A tryptophan, the only one in its chain, marks one end of a binding site formed mostly by the β-strands of S-adenosylmethionine decarboxylase from Bacteria candidate phyla. The sequence used here may represent a single domain of the protein, and the binder set against it is a helical minibinder of 76 residues. Every structure and every effect on binding described below is computed, and none is measured.

The target sequence is: MKITTVSFLFSEGEHDLLNDKQAVHDLLHDIVKVANLTPLDYSVHAFEPQGLSATLILSESHIALHTWPEDGTGYVLLSSCMQPDENFIPAASDLIQKAFRASVNTAKELV

The starting binder is: HEEEEEEDEEDEEEAEELYKIIANASAAVDELFRRNPGKISEEEYIRIMKQLASIQSYIMTRVRRIELRLRRRAAQ

This is the structural model for those sequences.
Amino acid sequence: MKITTVSFLFSEGEHDLLNDKQAVHDLLHDIVKVANLTPLDYSVHAFEPQGLSATLILSESHIALHTWPEDGTGYVLLSSCMQPDENFIPAASDLIQKAFRASVNTAKELV
Amino acid sequence: HEEEEEEDEEDEEEAEELYKIIANASAAVDELFRRNPGKISEEEYIRIMKQLASIQSYIMTRVRRIELRLRRRAAQ
């Protein structure tokens, strides 16, 4: 079975949303629902003076996020042993854009 | 502008190499678990996956800087 890794880079996100622990939590769990994966462990760390790093560990996958509110950017990285369906990248991109009022500039399945 | 094209090609190549390292790291850790069924506790699995995510996060900060550089040049 092949591991699939997907990377999303986004920009123009709203400062307060990118620094909002609840917004980050909800986003990662929404993405997991779209991928039909099972959460095991969630952690989030806030950087001084701003910015969040979050990790959601799944039964056979993980998803990580890091934000830079100071310039409105960040990334989401997913690694999964299940191949996501053809709608996953557009759906996850849409969730990211809505959660942060951002633009996803790069959405790439890594090989 | 040949200089900009060379810089874009170098940046794109560097980003691709870093992405490949990220993907390979996930695959290597997955292979570890596949070769050791039932030998790694859930606590141990979570700990290993957090370490993997941390390494990949460091690499992604490099990728982000490259991609931002590429975007700035494209906007000029």
């Amino acid at each position: 079975m092949k591991i699939t890794t997907v990377s999303f880079l986004f920009s123009e996100g709203e400062h307060d949303l990118l620094n909002d622990k609840q917004a980050v939590h909800d986003l990662l769990h929404d993405i997991v629902k779209v991928a039909n994966l099972t959460p095991l462990d969630y952690s989030v760390h806030a950087f001084e003076p701003q910015g969040l790093s979050a990790t959601l560990i799944l039964s056979e996958s993980h998803i990580a996020l890091h934000t830079w509110p100071e310039d409105g950017t960040g990334y989401v990285l997913l690694s999964s042993c299940m191949q996501p369906d053809e709608n996953f990248i557009p759906a996850a991109s849409d969730l990211i854009q809505k959660a942060f009022r951002a633009s996803v500039n790069t959405a790439k399945e890594l090989v | 502008h040949e200089e900009e094209e060379e810089e874009d090609e170098e940046d794109e190549e560097e980003a691709e190499e870093l992405y490949k390292i990220i993907a390979n790291a996930s695959a290597a850790v997955d292979e570890l678990f596949r070769r050791n069924p039932g030998k790694i506790s859930e606590e141990e699995y979570i700990r290993i996956m957090k370490q993997l995510a941390s390494i990949q996060s460091y690499i992604m900060t490099r990728v982000r800087r490259i991609e931002l550089r590429l975007r700035r040049r494209a906007a000029q």

Two binder helices meet the target. On the first, E16 forms a salt bridge with the target's K108, Y19 and I22 lie against its L110 and L77 respectively, and S26 hydrogen-bonds to its S79. The second runs from the target's I57, which meets binder residues Y45, I46, M49 and K50, past H62 to the tryptophan, W68, which meets binder residues T61 and R64. A script chooses the mutations. Each variant is built on and compared with the template, meaning the best design so far, and mutated positions always refer to the binder.

The first variant combines D to S at position 30, L to E at position 52 and R to Q at position 64, and its predicted affinity is much lower. S30 still rests on the target's I3, but E52 hardly reaches the target's H62, which the leucine covered. Q64 keeps the contacts with the target's W68 and T73 while giving up the salt bridge to D71. The binder also shifts, and its S26 loses the bond to S79. Exchanging a nonpolar contact for a carboxylate at position 52 may contribute, although the three effects cannot be separated.

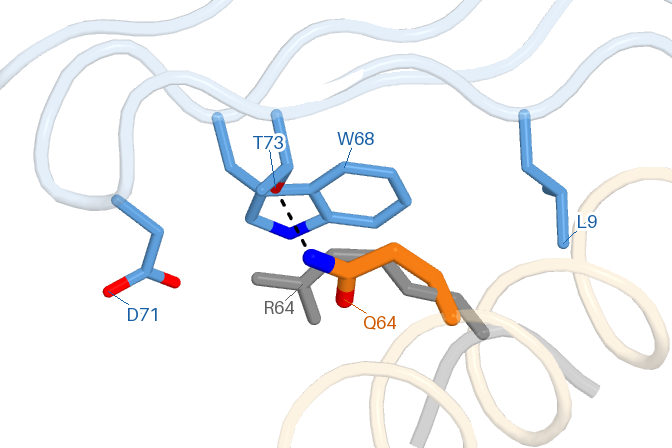
R to Q at position 64 beside the target's W68, D71 and T73, with the old side chain in gray, the new one in orange and target residues in blue. Throughout, dashed lines are the polar contacts of just the one model drawn; only those that persist from model to model count as bonds in the text.

L to R at position 68, made alone, is expected to hurt binding severely. The leucine only grazes the target's D71 and T73, and the arginine grazes D71 without forming the salt bridge that their charges would allow. Elsewhere, the binder's Y45 loses a hydrogen bond to the backbone of the target's E60, and its M60 leaves the target's L77. The local contacts do little to explain so large a loss.

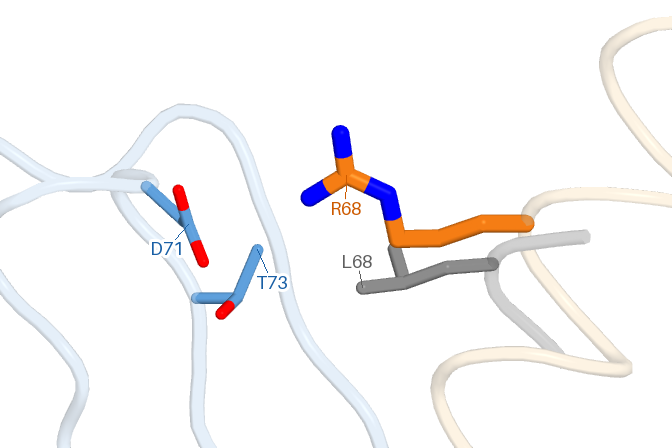
L to R at position 68, with the target's D71 and T73.

With E to D at position 67, computed binding drops sharply. The glutamate lies against the target's L9, whereas the aspartate variant cannot be placed on the target with confidence. Aspartate is one methylene shorter and less favorable in a helix, but without a reliable structure neither property can be identified as the cause.

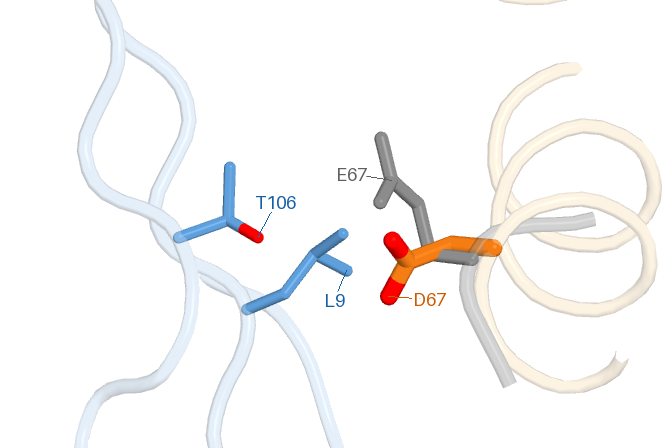
E to D at position 67 near the target's L9 and T106, with the variant laid onto the earlier design's pose.

The next variant carries A to G at position 23, R to K at position 34 and E to K at position 67. Predicted affinity is far lower, and again no dependable binding mode emerges. In the template, A23 sits at the fringe of the target's T5, L110 and V111, R34 rests on its M1, and E67 on its L9. Glycine could loosen the first helix and K67 reverses a charge, but either explanation is conjecture.

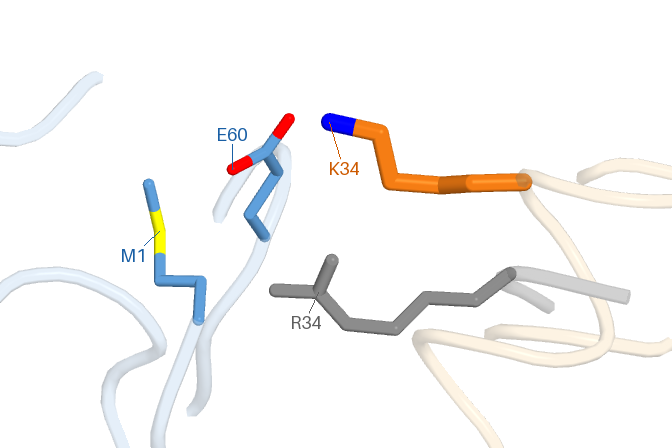
R to K at position 34 near the target's M1 and E60, with the variant laid onto the earlier design's pose.

Computed binding goes up with M to I at position 49. The methionine contacts the target's I57, S61 and H62. Isoleucine retains I57 and H62, and the binder's Y45, a turn away, now also lies against the target's L58. A compact, branched side chain plausibly fills this space with less conformational freedom to lose than methionine has. Because the mutation is made alone, the gain belongs to it, and I49 enters the template.

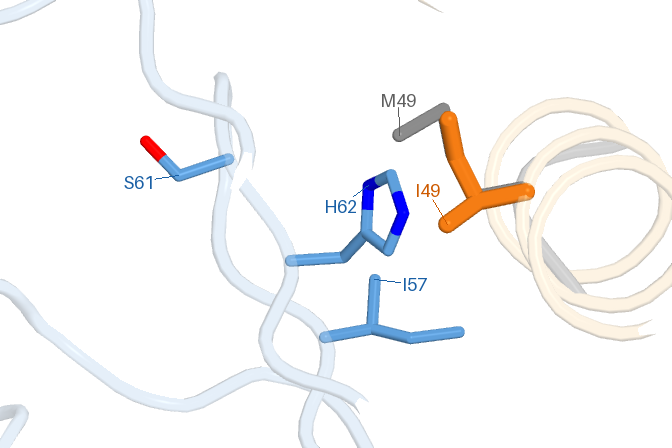
M to I at position 49, with the target's I57, S61 and H62.

When L to R at position 68 is repeated on this new template, predicted affinity is once more much lower. The leucine's marginal contact with the target's D71 and T73 gives way to no persistent contact at all. The binder's I22 comes off the target's L110, and its Y45 loses both the contact with L58 and the bond to the S59 backbone. In both backgrounds, then, the arginine gains nothing locally and distant contacts weaken.

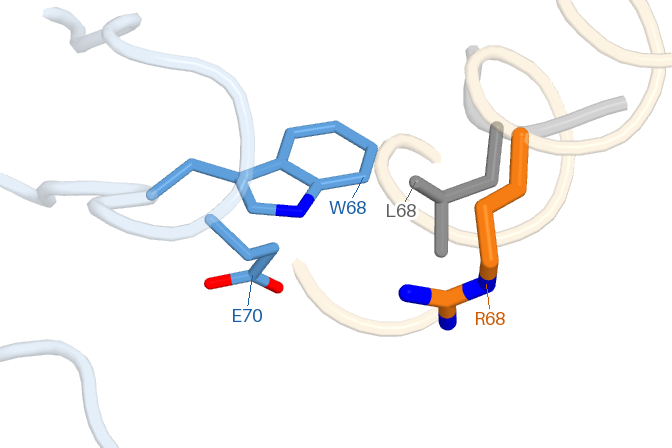
L to R at position 68 near the target's W68 and E70, with the old binder laid onto the new pose.

I to V at position 22 and I to M at position 46 are together expected to help. Valine, although smaller, still meets the target's L77 and L110. Methionine keeps the contacts with the target's D41 and I57 and extends to L40, while the binder's Y45 no longer lies against L58 or S59. Both mutations preserve nonpolar packing, and the longer reach at position 46 may be useful, but neither is tested alone. Both are carried forward.

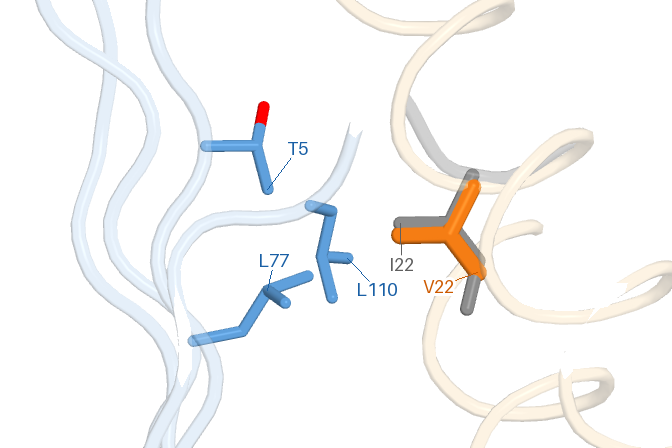
I to V at position 22, with the target's T5, L77 and L110.

A further variant brings together E to K at position 42, I to Y at position 59 and R to V at position 64, and predicted affinity is higher. Position 42 gives up a faint contact with the target's L40, and position 59 has no lasting target contact before or after. At position 64, valine forfeits the salt bridge to the target's D71 and the hydrogen bond to T73, but lies against both W68 and Y75.

Nearby, the binder's V63 gains contact with the target's L9, its E67 bonds to T106, and its L68 settles on D71. Against this, the binder's S57 loses its bonds to H66 and Y75, and Y45 leaves L40. A small hydrophobic residue beside two aromatic rings may let this end of the helix seat more closely, though the credit belongs to the set. All three mutations join the template.

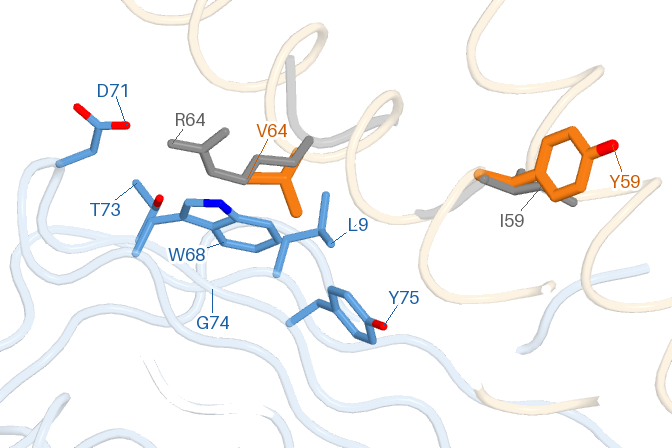
R to V at position 64 and I to Y at position 59, with the target's L9, W68, D71 and Y75.

Combining S to A at position 26, R to K at position 34 and M to K at position 60 sends computed binding steeply down. A26 cannot bond to the target's S79. K34 exchanges a hydrogen bond to the backbone of the target's M1 for a salt bridge with E60. K60 bonds to the target's S7 and stays on Y75 but leaves L77. The binder shifts, gaining some first-helix contacts while its E16 and Y19 part from K108 and its V22 from L77. A charge on the nonpolar Y75 and L77 surface is a plausible cause, and the new polar contacts evidently do not compensate.

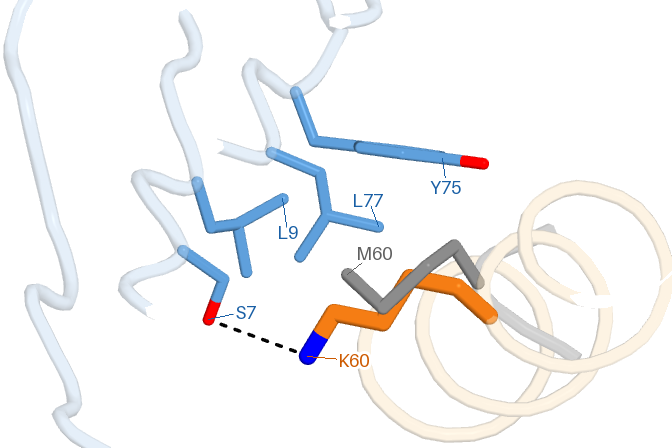
M to K at position 60, with the target's S7, Y75 and L77.

Q to K at position 56 gives a much lower predicted affinity on its own. Glutamine hydrogen-bonds to the target's H62 and lies against L77, whereas lysine keeps only the latter contact. Despite a few new contacts elsewhere, the binder's V22 loses L77 and L110, and its S26 loses S79. This central position appears to suit a neutral amide, which can donate or accept a hydrogen bond, better than a charge that is costly to bury.

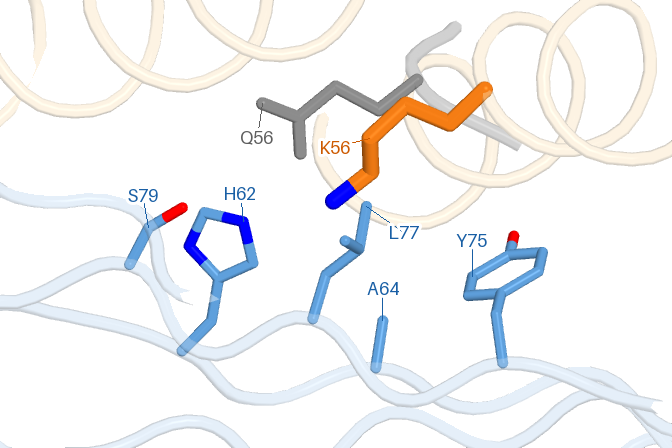
Q to K at position 56, with the target's H62, L77 and S79.

Three aromatic mutations, S to Y at position 26, R to Y at position 34 and I to F at position 49, are expected to hurt greatly. The original residues engage the target's S79, its M1, and its I57, S61 and H62, respectively. The variant has no trustworthy modelled position, so its contacts are unknown. Crowding by the rings at positions 26 and 49 is a reasonable but untested inference.

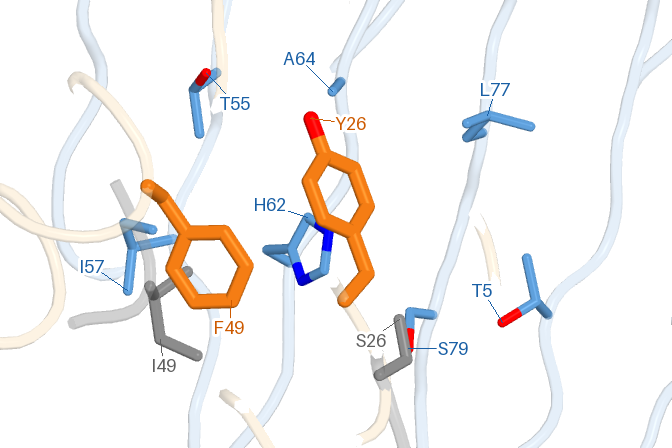
S to Y at position 26 and I to F at position 49, with the target's T5, I57, H62 and S79.

For Y to F at position 19, computed binding falls a long way. Phenylalanine retains the contacts with the target's K108 and L110 and adds S7. Along the same helix, the binder's V22 leaves L110, A23 and A27 gain contacts, and D30 leaves I3 and replaces S26 as the partner of S79. The tyrosine shows no hydrogen bond to the target, so the cost of removing its hydroxyl is not directly explained, although it may reflect this reseating of the helix.

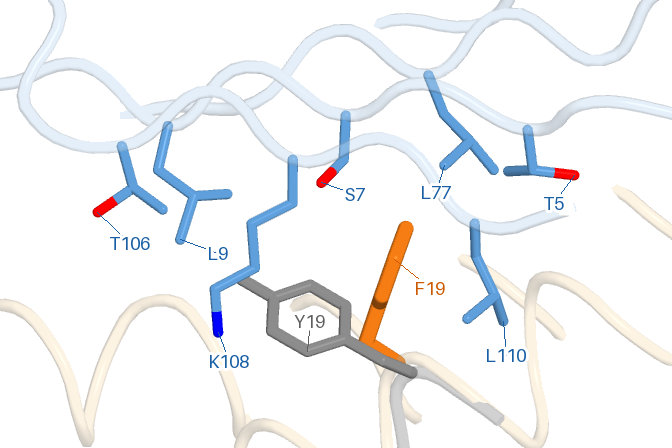
Y to F at position 19, with the target's S7, K108 and L110.

Predicted affinity is also far lower after V to L at position 22. Leucine touches the target's L110 but, unlike valine, misses L77. Some new contacts form, yet the salt bridges from the binder's E16 to K108 and from its K50 to D41 disappear, as does the packing of Y45 on I57. Isoleucine and valine both span the two target leucines, which suggests that branching at the β-carbon matters more here than size.

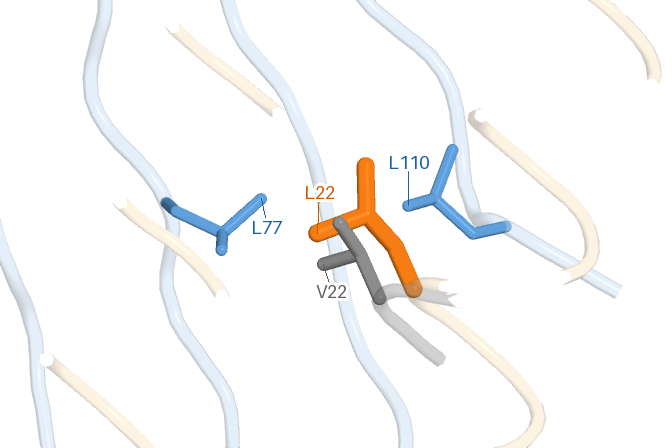
V to L at position 22, with the target's L77 and L110.

S to A at position 26, D to H at position 30 and E to D at position 67 leave computed binding essentially unchanged, and the template is retained. A26 loses the bond to the target's S79, which the binder's Q56 now takes up. H30 rests on the target's I3 as aspartate did, and D67 stays on L9 while switching its hydrogen bond from T106 to N105. The S26 bond therefore seems replaceable. D67, predicted to be very damaging in the starting design, is tolerated in this combination, so its effect appears to depend on context.

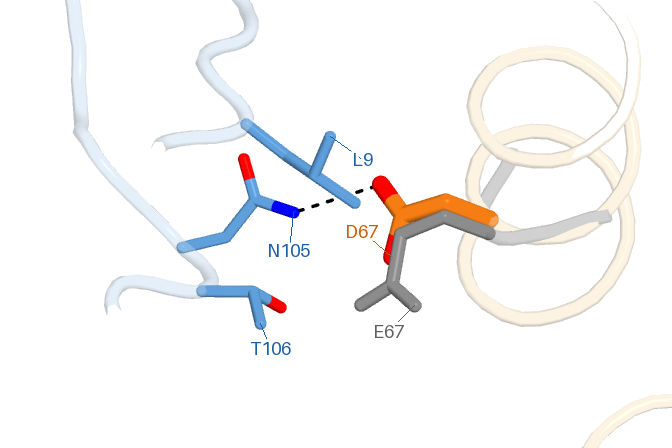
E to D at position 67, with the target's L9, N105 and T106.

A variant with E to L at position 16, Y to R at position 19 and L to I at position 52 is expected to bind much more weakly. L16 loses the salt bridge to the target's K108, and R19, while still lying against K108 and L110, brings a positive charge close to that lysine. I52 no longer holds contact with the target's H62, and binder residues I49, M60 and V63 each lose some packing. Turning attraction into repulsion at K108 is a likely contributor, though it is not isolated.

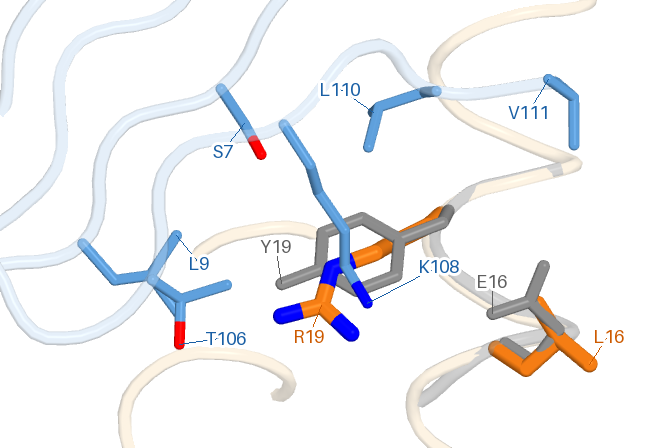
Y to R at position 19 and E to L at position 16, with the target's K108 and L110.

Computed binding goes down heavily with R to I at position 34 and R to S at position 71. Isoleucine lies against the target's M1 and I3 but cannot make the arginine's bond to the M1 backbone, and serine scarcely reaches the target's N105. The binder's S57 and L68 gain contacts, but V22 loses L110, S26 loses S79, and Y45 loses its bond to the L58 backbone. The long arginines may help secure opposite ends of the interface.

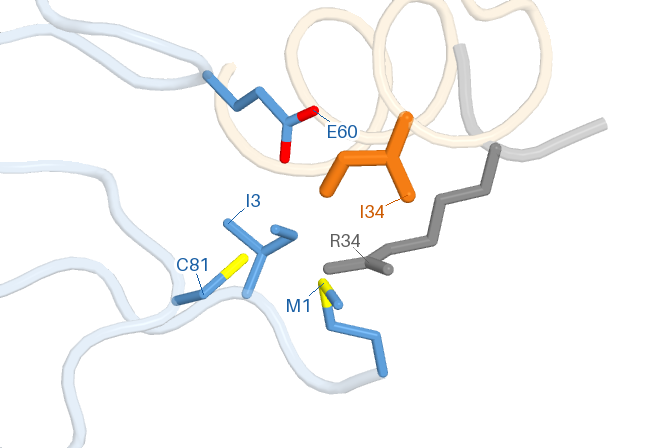
R to I at position 34, with the target's M1 and I3.

L to E at position 68 makes no appreciable difference to predicted affinity, and the template stands. The contact moves from the target's D71 to its T73. This edge position evidently does not require a hydrophobic residue. Simple charge pairing also fails to describe it, since glutamate is tolerated near the acidic D71 while arginine fares badly on two earlier templates.

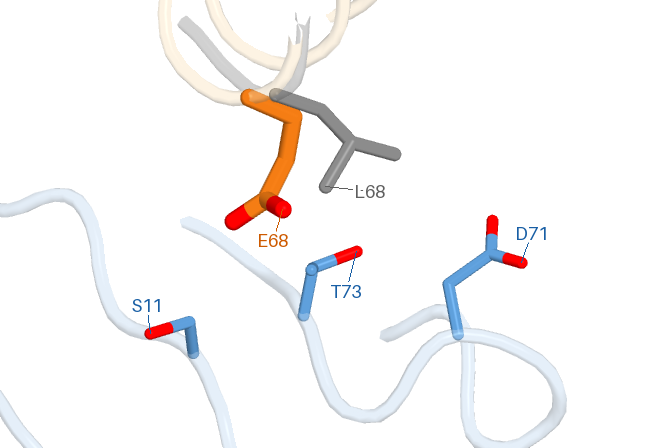
L to E at position 68, with the target's D71 and T73.

The best design overall is thus the template carrying V22, K42, M46, I49, Y59 and V64. Its predicted affinity is far higher than that of the starting binder, and its interface is modelled with confidence.

The final sequence is: HEEEEEEDEEDEEEAEELYKIVANASAAVDELFRRNPGKISKEEYMRIIKQLASIQSYYMTRVVRIELRLRRRAAQ

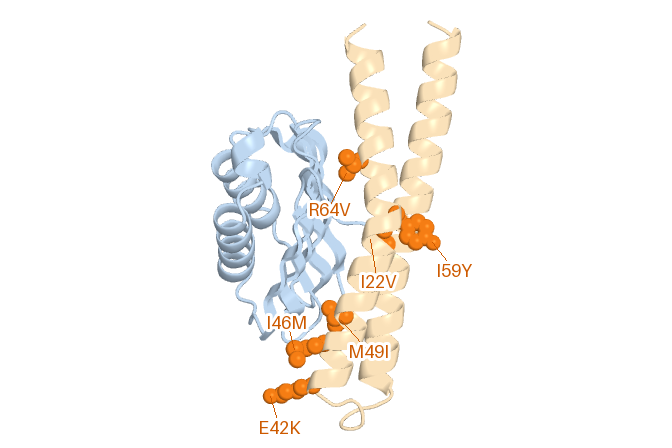
The final complex, with the target in pale blue, the binder in pale orange and the side chains that differ from the start as orange spheres.

For this target, the predictions favor nonpolar side chains shaped to fit the strands: a β-branched residue at binder position 22 across the target's L77 and L110, and isoleucine at 49 against I57 and H62. Less directly, because the evidence comes from combined mutations, they favor methionine at 46 near I57, leucine at 52 on H62, methionine at 60 over Y75 and L77, and valine at 64 beside W68 and Y75. Around this packing they favor glutamine at 56 for the target's H62, and tyrosine at 19 with glutamate at 16 beside its K108. The binder's Y45, which bonds to the target backbone at L58, S59 and S61, and its K50, paired with D41, remain in place but are never varied.

The predictions argue against lysine at 56, leucine at 22, phenylalanine at 19 and arginine at 68, and more tentatively against charge at 52 or 60, large rings at 26 and 49, a positive residue beside the target's K108, and replacing the arginines at 34 and 71. Positions 26, 30, 67 and 68 allow some variation in the final background. On the whole, they favor a close fit along both helices over any added salt bridge.